The starting design was a 120-residue nanobody modelled against the bacterial nitrogen regulatory protein P-II, lying across a patch of helices and loops rich in acidic side chains.

Target sequence: MKMVIAIIPHHKLDEVQVELEKVDVTRMTLMDVRGFGRQKGHKEIFRGQEVQVKFVNKLMIMIACNDDFVKPTTDTIQKVCFSGKPGDGKVFVLPLEEVFRISTREMGGAAI

Starting nanobody: QLQLVESGGGLVQAGGSLRLSCTASGRIAYMGWFRQGPGKEREFVARINWKRGTTYYADSVKGRFTISRDNAKNTLYLQMNSLKSEDTAVYYCAAADRDGGLSEKQITSWGKGTRVTVSS

A model of the two together, with the target as the first chain:
Amino acid sequence: MKMVIAIIPHHKLDEVQVELEKVDVTRMTLMDVRGFGRQKGHKEIFRGQEVQVKFVNKLMIMIACNDDFVKPTTDTIQKVCFSGKPGDGKVFVLPLEEVFRISTREMGGAAI
Amino acid sequence: QLQLVESGGGLVQAGGSLRLSCTASGRIAYMGWFRQGPGKEREFVARINWKRGTTYYADSVKGRFTISRDNAKNTLYLQMNSLKSEDTAVYYCAAADRDGGLSEKQITSWGKGTRVTVSS
């Protein structure tokens, strides 16, 4: 059991979701996040003045899956989000010790 | 209890083709193929979601092998084309009767295996 965490550009979400569905990855949780990295931020207009914004808006996707879905999940996200330029995002894979499905009281890999 | 019966293994020359079959006797959520080569651990080959028909392949077989199913016959197939010596293995049918894939803990039934030998 793993948690796949992907931080990606917002505009890639729809394609990521469509491509993940093709490999039976249909459940996910989304969070709006801000990141700072090699992009060095950007400039915006605030009260008629140009200012430096250090953090860039991104989307965080959380996918709990059994081990045989980790590679399909990570490969799909990387393929869709790849441009070769800064800002394509990152994917993390973390082990899950326990999973409980509240509605059915299932545990472990059956709960995913 | 889900019961699995495999067939279709045999001897084939490199570059040849074989088709494996696996007939199931119960409810299926996922089915797939695993293989075990001489002196190696059992490895994933391909799987299919029974309801949706979506498939997933190991990189080593992608583009050469095709997994499919016949819902009416409750039968899984593996069409193996462009066979290589490294495809020599015992091929096992596996099934899960619940959603969640074909990881070790999710598999509820294994076939006895069918031998595929690819000669050079």
């Amino acid at each position: 059991m793993k948690m796949v965490i992907a931080i990606i550009p917002h505009h890639k979400l729809d394609e990521v979701q469509v491509e993940l569905e093709k490999v039976d990855v249909t459940r996910m949780t989304l969070m709006d996040v801000r990141g700072f990295g090699r992009q060095k931020g950007h400039k915006e207009i605030f009260r008629g003045q140009e200012v430096q914004v250090k953090f860039v808006n991104k989307l965080m996707i959380m996918i709990a899956c059994n081990d045989d879905f980790v590679k399909p999940t990570t490969d799909t996200i990387q393929k869709v989000c790849f441009s070769g330029k800064p800002g394509d995002g990152k994917v993390f894979v973390l082990p899950l010790e326990e999973v409980f499905r509240i509605s059915t009281r299932e545990m472990g890999g059956a709960a995913i | 209890q889900l019961q699995l019966v495999e067939s279709g293994g045999g001897l084939v020359q490199a570059g040849g083709s074989l088709r494996l079959s696996c007939t199931a006797s119960g409810r299926i959520a996922y089915m797939g193929w695993f293989r075990q080569g001489p002196g190696k651990e059992r490895e994933f080959v391909a799987r299919i979601n029974w309801k949706r028909g979506t498939t997933y392949y190991a990189d080593s077989v992608k583009g050469r092998f095709t997994i499919s199913r016949d819902n009416a016959k409750n039968t899984l197939y593996l069409q193996m084309n462009s066979l290589k010596s490294e495809d020599t293995a015992v091929y096992y049918c596996a099934a899960a009767d619940r959603d969640g894939g074909l990881s070790e803990k999710q598999i509820t039934s294994w076939g006895k295996g069918t031998r595929v030998t690819v000669s050079s």

Residues are numbered sequentially along each chain, not by an antibody scheme. Three nanobody arginines formed salt bridges with the target: Arg47 with Asp68, Arg52 with Glu21 and Asp24, and Arg98 with Glu106. The binder's Tyr30 and Arg47 rested against target Phe69, and its Tyr56 against Pro72, while the backbone of its Gly100 and Leu102 hydrogen-bonded to target Asn66 and Asp68, respectively. All structures and outcomes here came from a predictive model, and none was measured in an assay.

The first candidate, Y30D, was predicted to bind far worse than the start. Tyr30 had leaned on target Phe69, and with aspartate there the model found no reliable pose. Losing the ring and bringing a negative charge near target Asp24 may both have contributed.

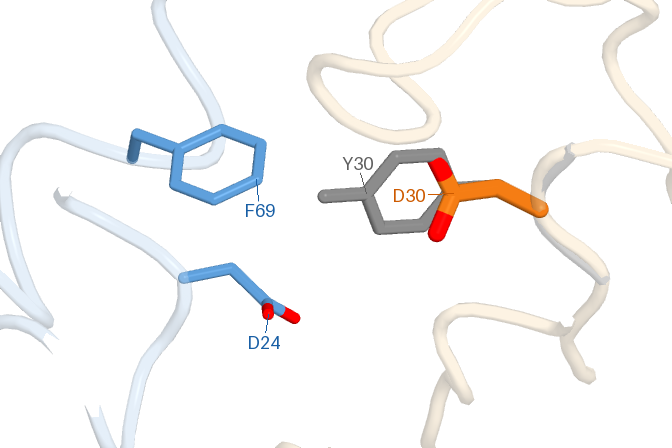
Y30D laid onto the earlier pose, with the old side chain gray, the new one orange, and target Asp24 and Phe69 blue. These views use one predicted model apiece and draw its polar contacts as dashes; the text follows the consensus of the predictions, so the two can differ.

Y56F/S103H also left the nanobody much less likely to bind, by the model. It removed the hydroxyl from the ring touching target Pro72 and enlarged the side chain against target Asp68. The binding mode became uncertain, and neither mutation could be blamed separately.

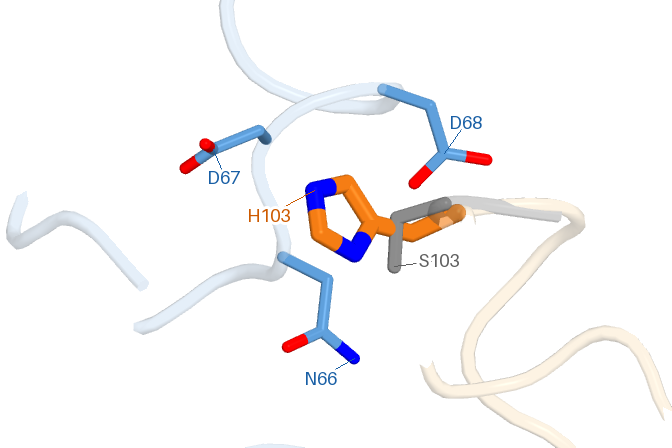
S103H beside target Asn66, Asp67 and Asp68.

With Y30K, predicted affinity was lower, and the complex could not be placed with confidence. Since both charges had now fared poorly here, the likely common cost was the loss of aromatic packing against target Phe69.

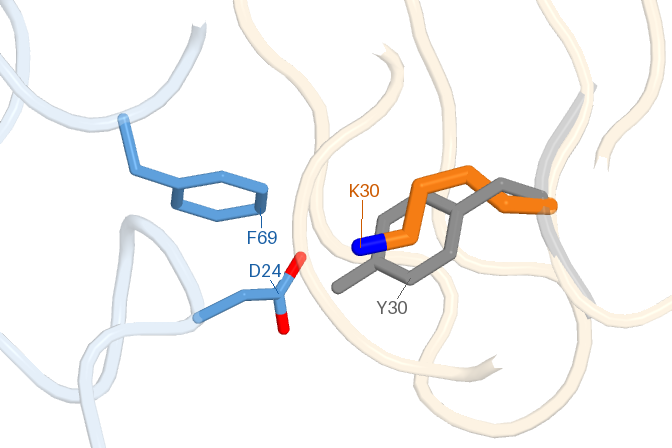
Y30K superimposed on the earlier pose, with target Asp24 and Phe69.

R52Y was predicted to be damaging. The arginine had paired with target Glu21 and Asp24 and hydrogen-bonded to the Glu21 backbone. Neutral tyrosine cannot make salt bridges, which may explain why no dependable arrangement emerged.

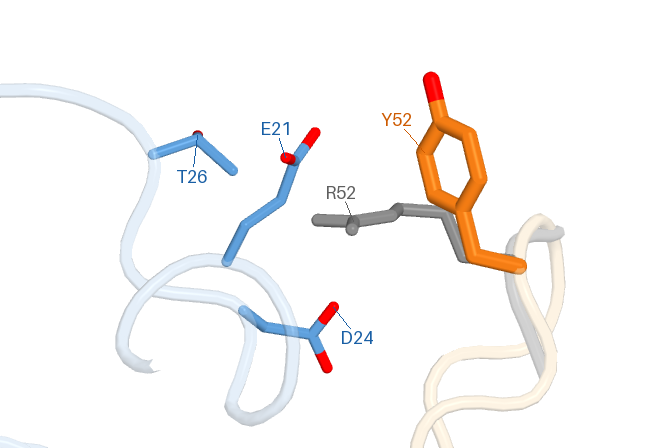
R52Y laid onto the earlier pose near target Glu21, Asp24 and Thr26.

The pair R47H/T55Q lowered predicted affinity sharply. Arg47 had engaged both the side chain and backbone of target Asp68, as well as Phe69, whereas Thr55 only grazed target Lys22. That made the arginine the likelier loss, though the candidate had no settled pose and the mutations were not separated.

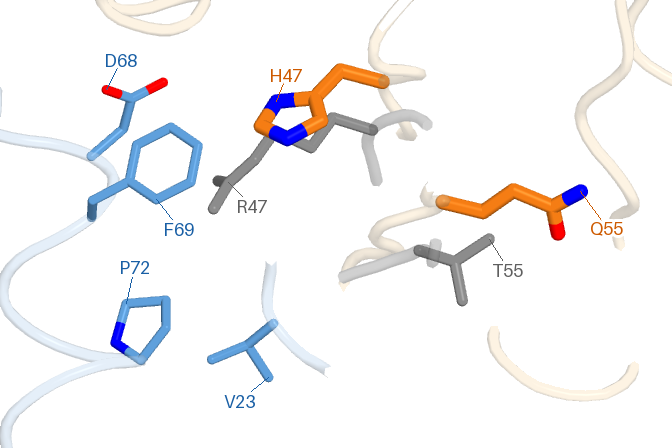
R47H/T55Q with target Val23, Asp68, Phe69 and Pro72.

A candidate carrying D99E/G101E was less likely to bind, by the model. Asp99 had held no stable contact, and Gly101 had only brushed target Asp68 and Phe69. A new carboxylate near Asp68 could have been repelled, but the modelled complex was too uncertain to show this.

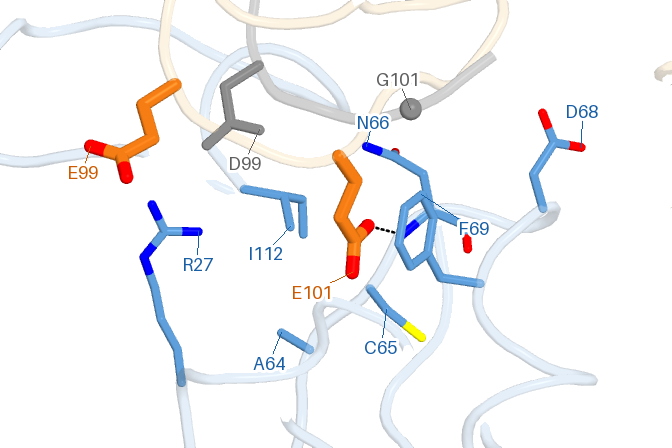
D99E/G101E amid target residues including Arg27, Asn66, Asp68 and Phe69.

N49R was predicted to bind worse. Asn49 had fitted against target Asp24, and although arginine offered a complementary charge, no convincing pose resulted. The space may have suited only a compact side chain.

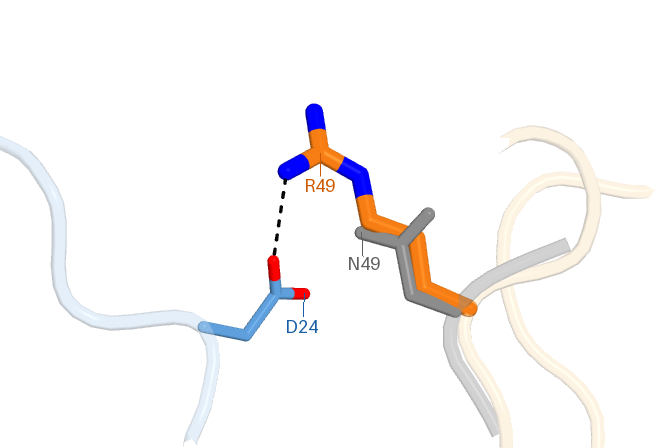
N49R next to target Asp24.

G100N/S103G raised predicted affinity over the start and became the working design. Asn100 kept the backbone hydrogen bond to target Asn66 and added a bond to the backbone of target Gly109. Gly103 exchanged serine's packing against target Asp68 for a backbone hydrogen bond. Elsewhere, binder Thr54 settled against target Asp24, binder Asp99 approached that same negative charge, and Arg47 lost its salt bridge to Asp68. The new hydrogen bonds plausibly outweighed the electrostatic costs, but the credit belonged to the pair.

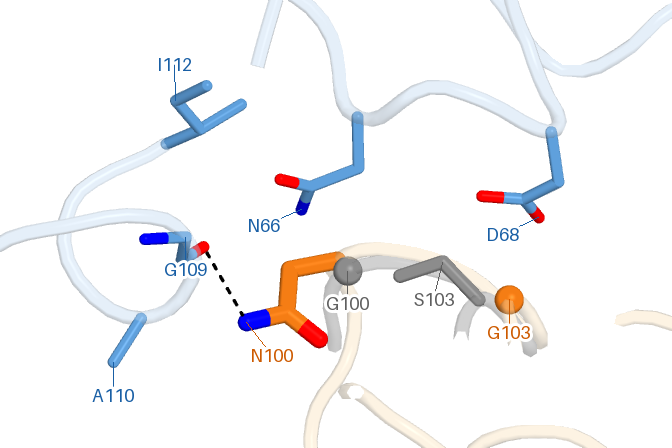
G100N/S103G with target Asn66, Asp68, Gly109, Ala110 and Ile112.

Added to this working design, Q106T was predicted to be damaging. Gln106 had been resting on target Asn66, but the shorter threonine scarcely reached Asn66 or Asp68. The bond from binder Gly103 to Asp68 also disappeared, suggesting that glutamine helped position the loop.

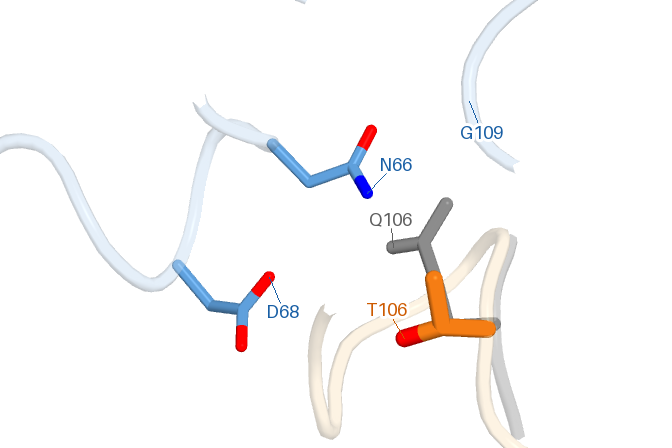
Q106T near target Asn66, Asp68 and Gly109.

Predicted affinity fell steeply with R47F/L102Y. Arg47 had still been lying against target Phe69, and the Leu102 backbone had bonded to target Asp68. With both rings introduced, the model gave no trustworthy placement. Replacement of Arg47 was again a suspect, again without being isolated.

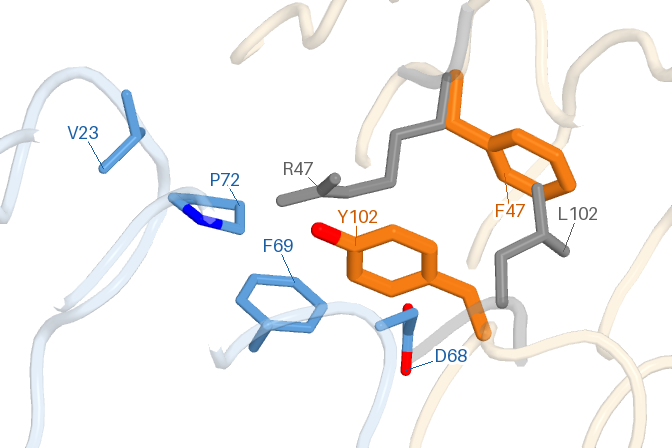
R47F/L102Y overlaid on the earlier pose, with target Val23, Asp68, Phe69 and Pro72.

N100P made binding far less likely, by the model. Asn100 had hydrogen-bonded to target Asn66 and Gly109. Proline lacks both a backbone amide hydrogen and a polar side chain, and it restricts the loop's shape, any of which could account for the loss of a defined pose.

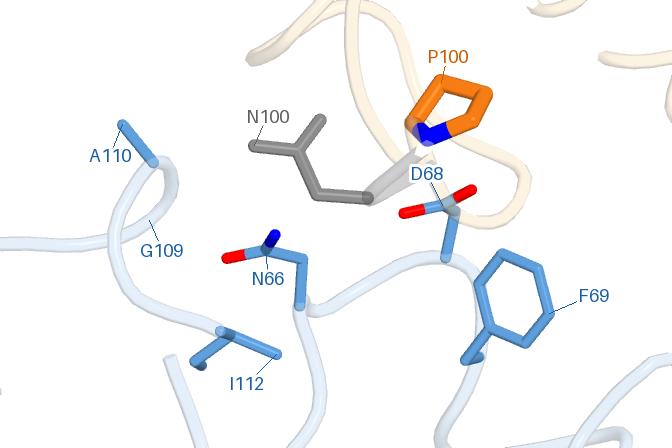
N100P laid onto the earlier pose, with target residues including Asn66, Gly109 and Ile112.

L102F was predicted to bind better and joined G100N/S103G in the working design. Its own contact, the backbone bond to target Asp68, was unchanged, so the benefit may have been indirect. Binder Arg47 gained a salt bridge to target Asp24, and binder Asn100 came to rest on target Ile112. Around Asp24, the binder's Tyr30 traded a hydrogen bond for packing, Thr54 lost its packing, and Asp99 no longer sat unfavorably close.

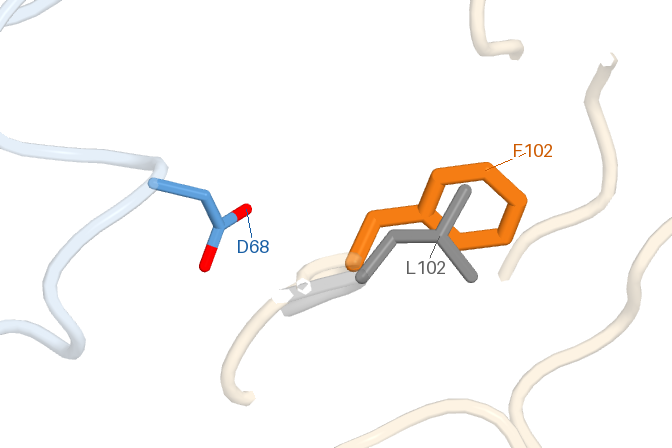
L102F beside target Asp68.

The D99W candidate had lower predicted affinity than this new working design. Asp99 had by now formed a salt bridge with target Arg27, whereas tryptophan found no lasting partner. Extra packing between binder Arg52 and target Glu21 apparently did not make up for the lost ion pair.

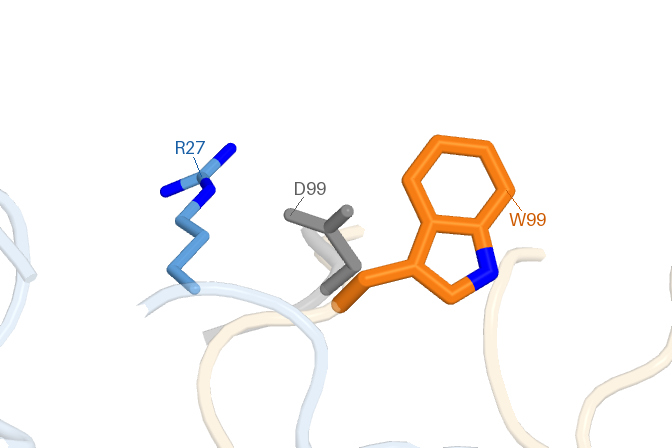
D99W with target Arg27.

T54H/N100W was predicted to bind worse. His54 kept threonine's contacts with target Lys22 and Asp24 and added others, including a bond to the Glu21 backbone. Trp100 retained the backbone bond to target Asn66 but gave up Gly109 and Ile112 to lie against Ala110. Meanwhile, binder Arg52 lost its Glu21 backbone bond and Asp24 salt bridge, and binder Arg98 its bond to the Ala110 backbone. Each larger residue may have gained contacts at a neighbor's expense.

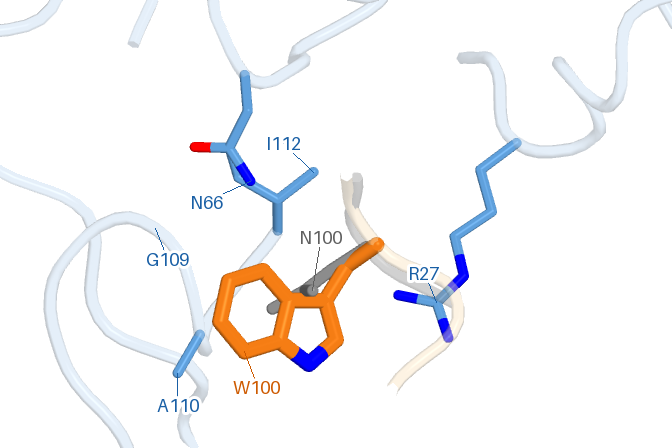
N100W among target Arg27, Asn66, Gly109, Ala110 and Ile112.

By the model, T108L made the nanobody less likely to bind. Neither side chain touched the target consistently. Target Asp24 gained a hydrogen bond from binder Tyr30 and lost one from Asn49, an exchange that did not clearly explain the result.

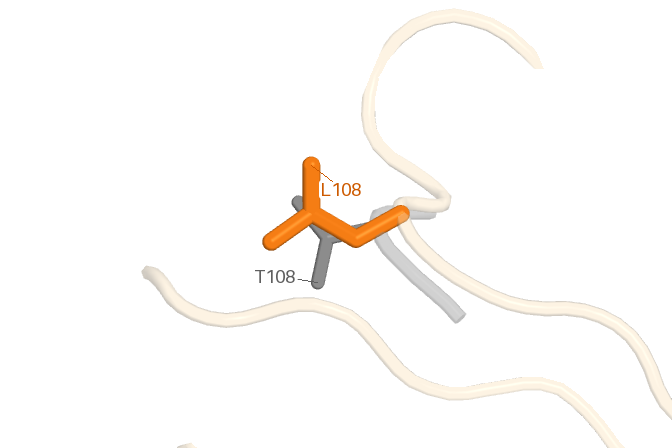
T108L, with no target residue close enough to be drawn.

F102K was predicted to be severely damaging. Phe102 had bonded to target Asp68 through its backbone, which lysine could in principle also do, yet no reliable pose remained. A hydrophobic side chain here may have supported the loop's conformation.

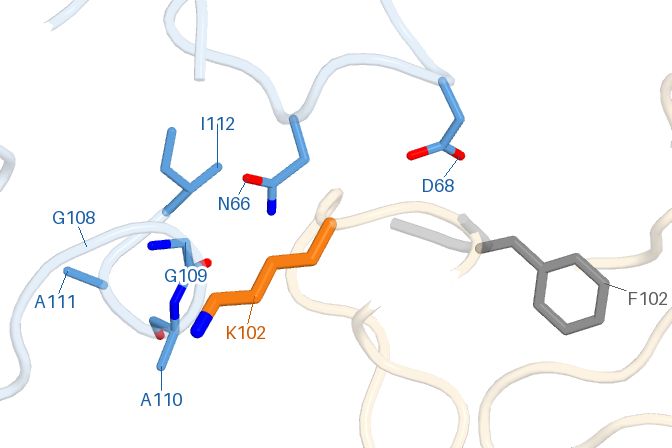
F102K superimposed on the earlier pose, with target residues including Asn66, Asp68 and Ile112.

The best design overall carried G100N/L102F/S103G. It was predicted to bind far better than the start, with moderate confidence in the modelled interface.

Final nanobody: QLQLVESGGGLVQAGGSLRLSCTASGRIAYMGWFRQGPGKEREFVARINWKRGTTYYADSVKGRFTISRDNAKNTLYLQMNSLKSEDTAVYYCAAADRDNGFGEKQITSWGKGTRVTVSS

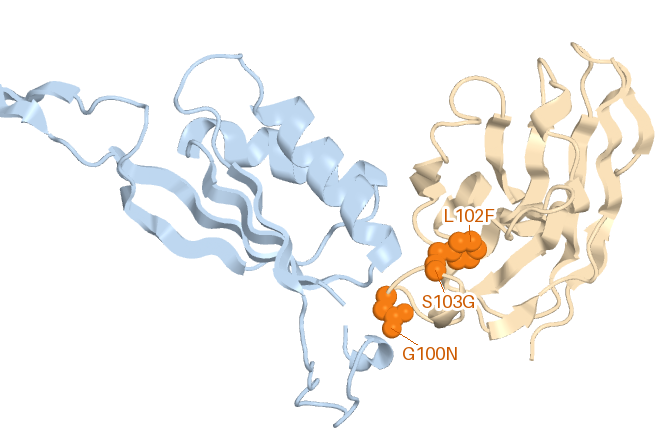
The whole final complex, with the target pale blue, the binder pale orange, and the side chains changed by G100N/L102F/S103G as orange spheres.

The predictions favored a binder that matched this target's charges site by site: arginines at 47 and 52 for target Asp24, Arg98 for target Glu106, and aspartates at 59 and 99 for target Lys71 and Arg27. Compact polar residues at binder positions 49 and 54 supplied further hydrogen bonds to Asp24, while tyrosines at 30 and 56 covered target Phe69 and Pro72. In the binder loop that presented its backbone to target Asn66 and Asp68, the preferred combination was asparagine at 100, phenylalanine at 102 and glycine at 103, with Gln106 long enough to reach Asn66.

The model disfavored a charge in place of binder Tyr30, lysine at 102, proline at 100, arginine at 49, and aromatic replacements for the salt-bridging Arg52 and Asp99. Replacing Arg47 or enlarging residues 54 and 100 also looked unfavorable, though only in paired mutations, and even leucine at 108, away from the interface, carried a cost. Although the target patch was acidic, none of the added lysines or arginines improved predicted binding. The gains came from changes within one loop that kept its backbone hydrogen bonds and added new contacts.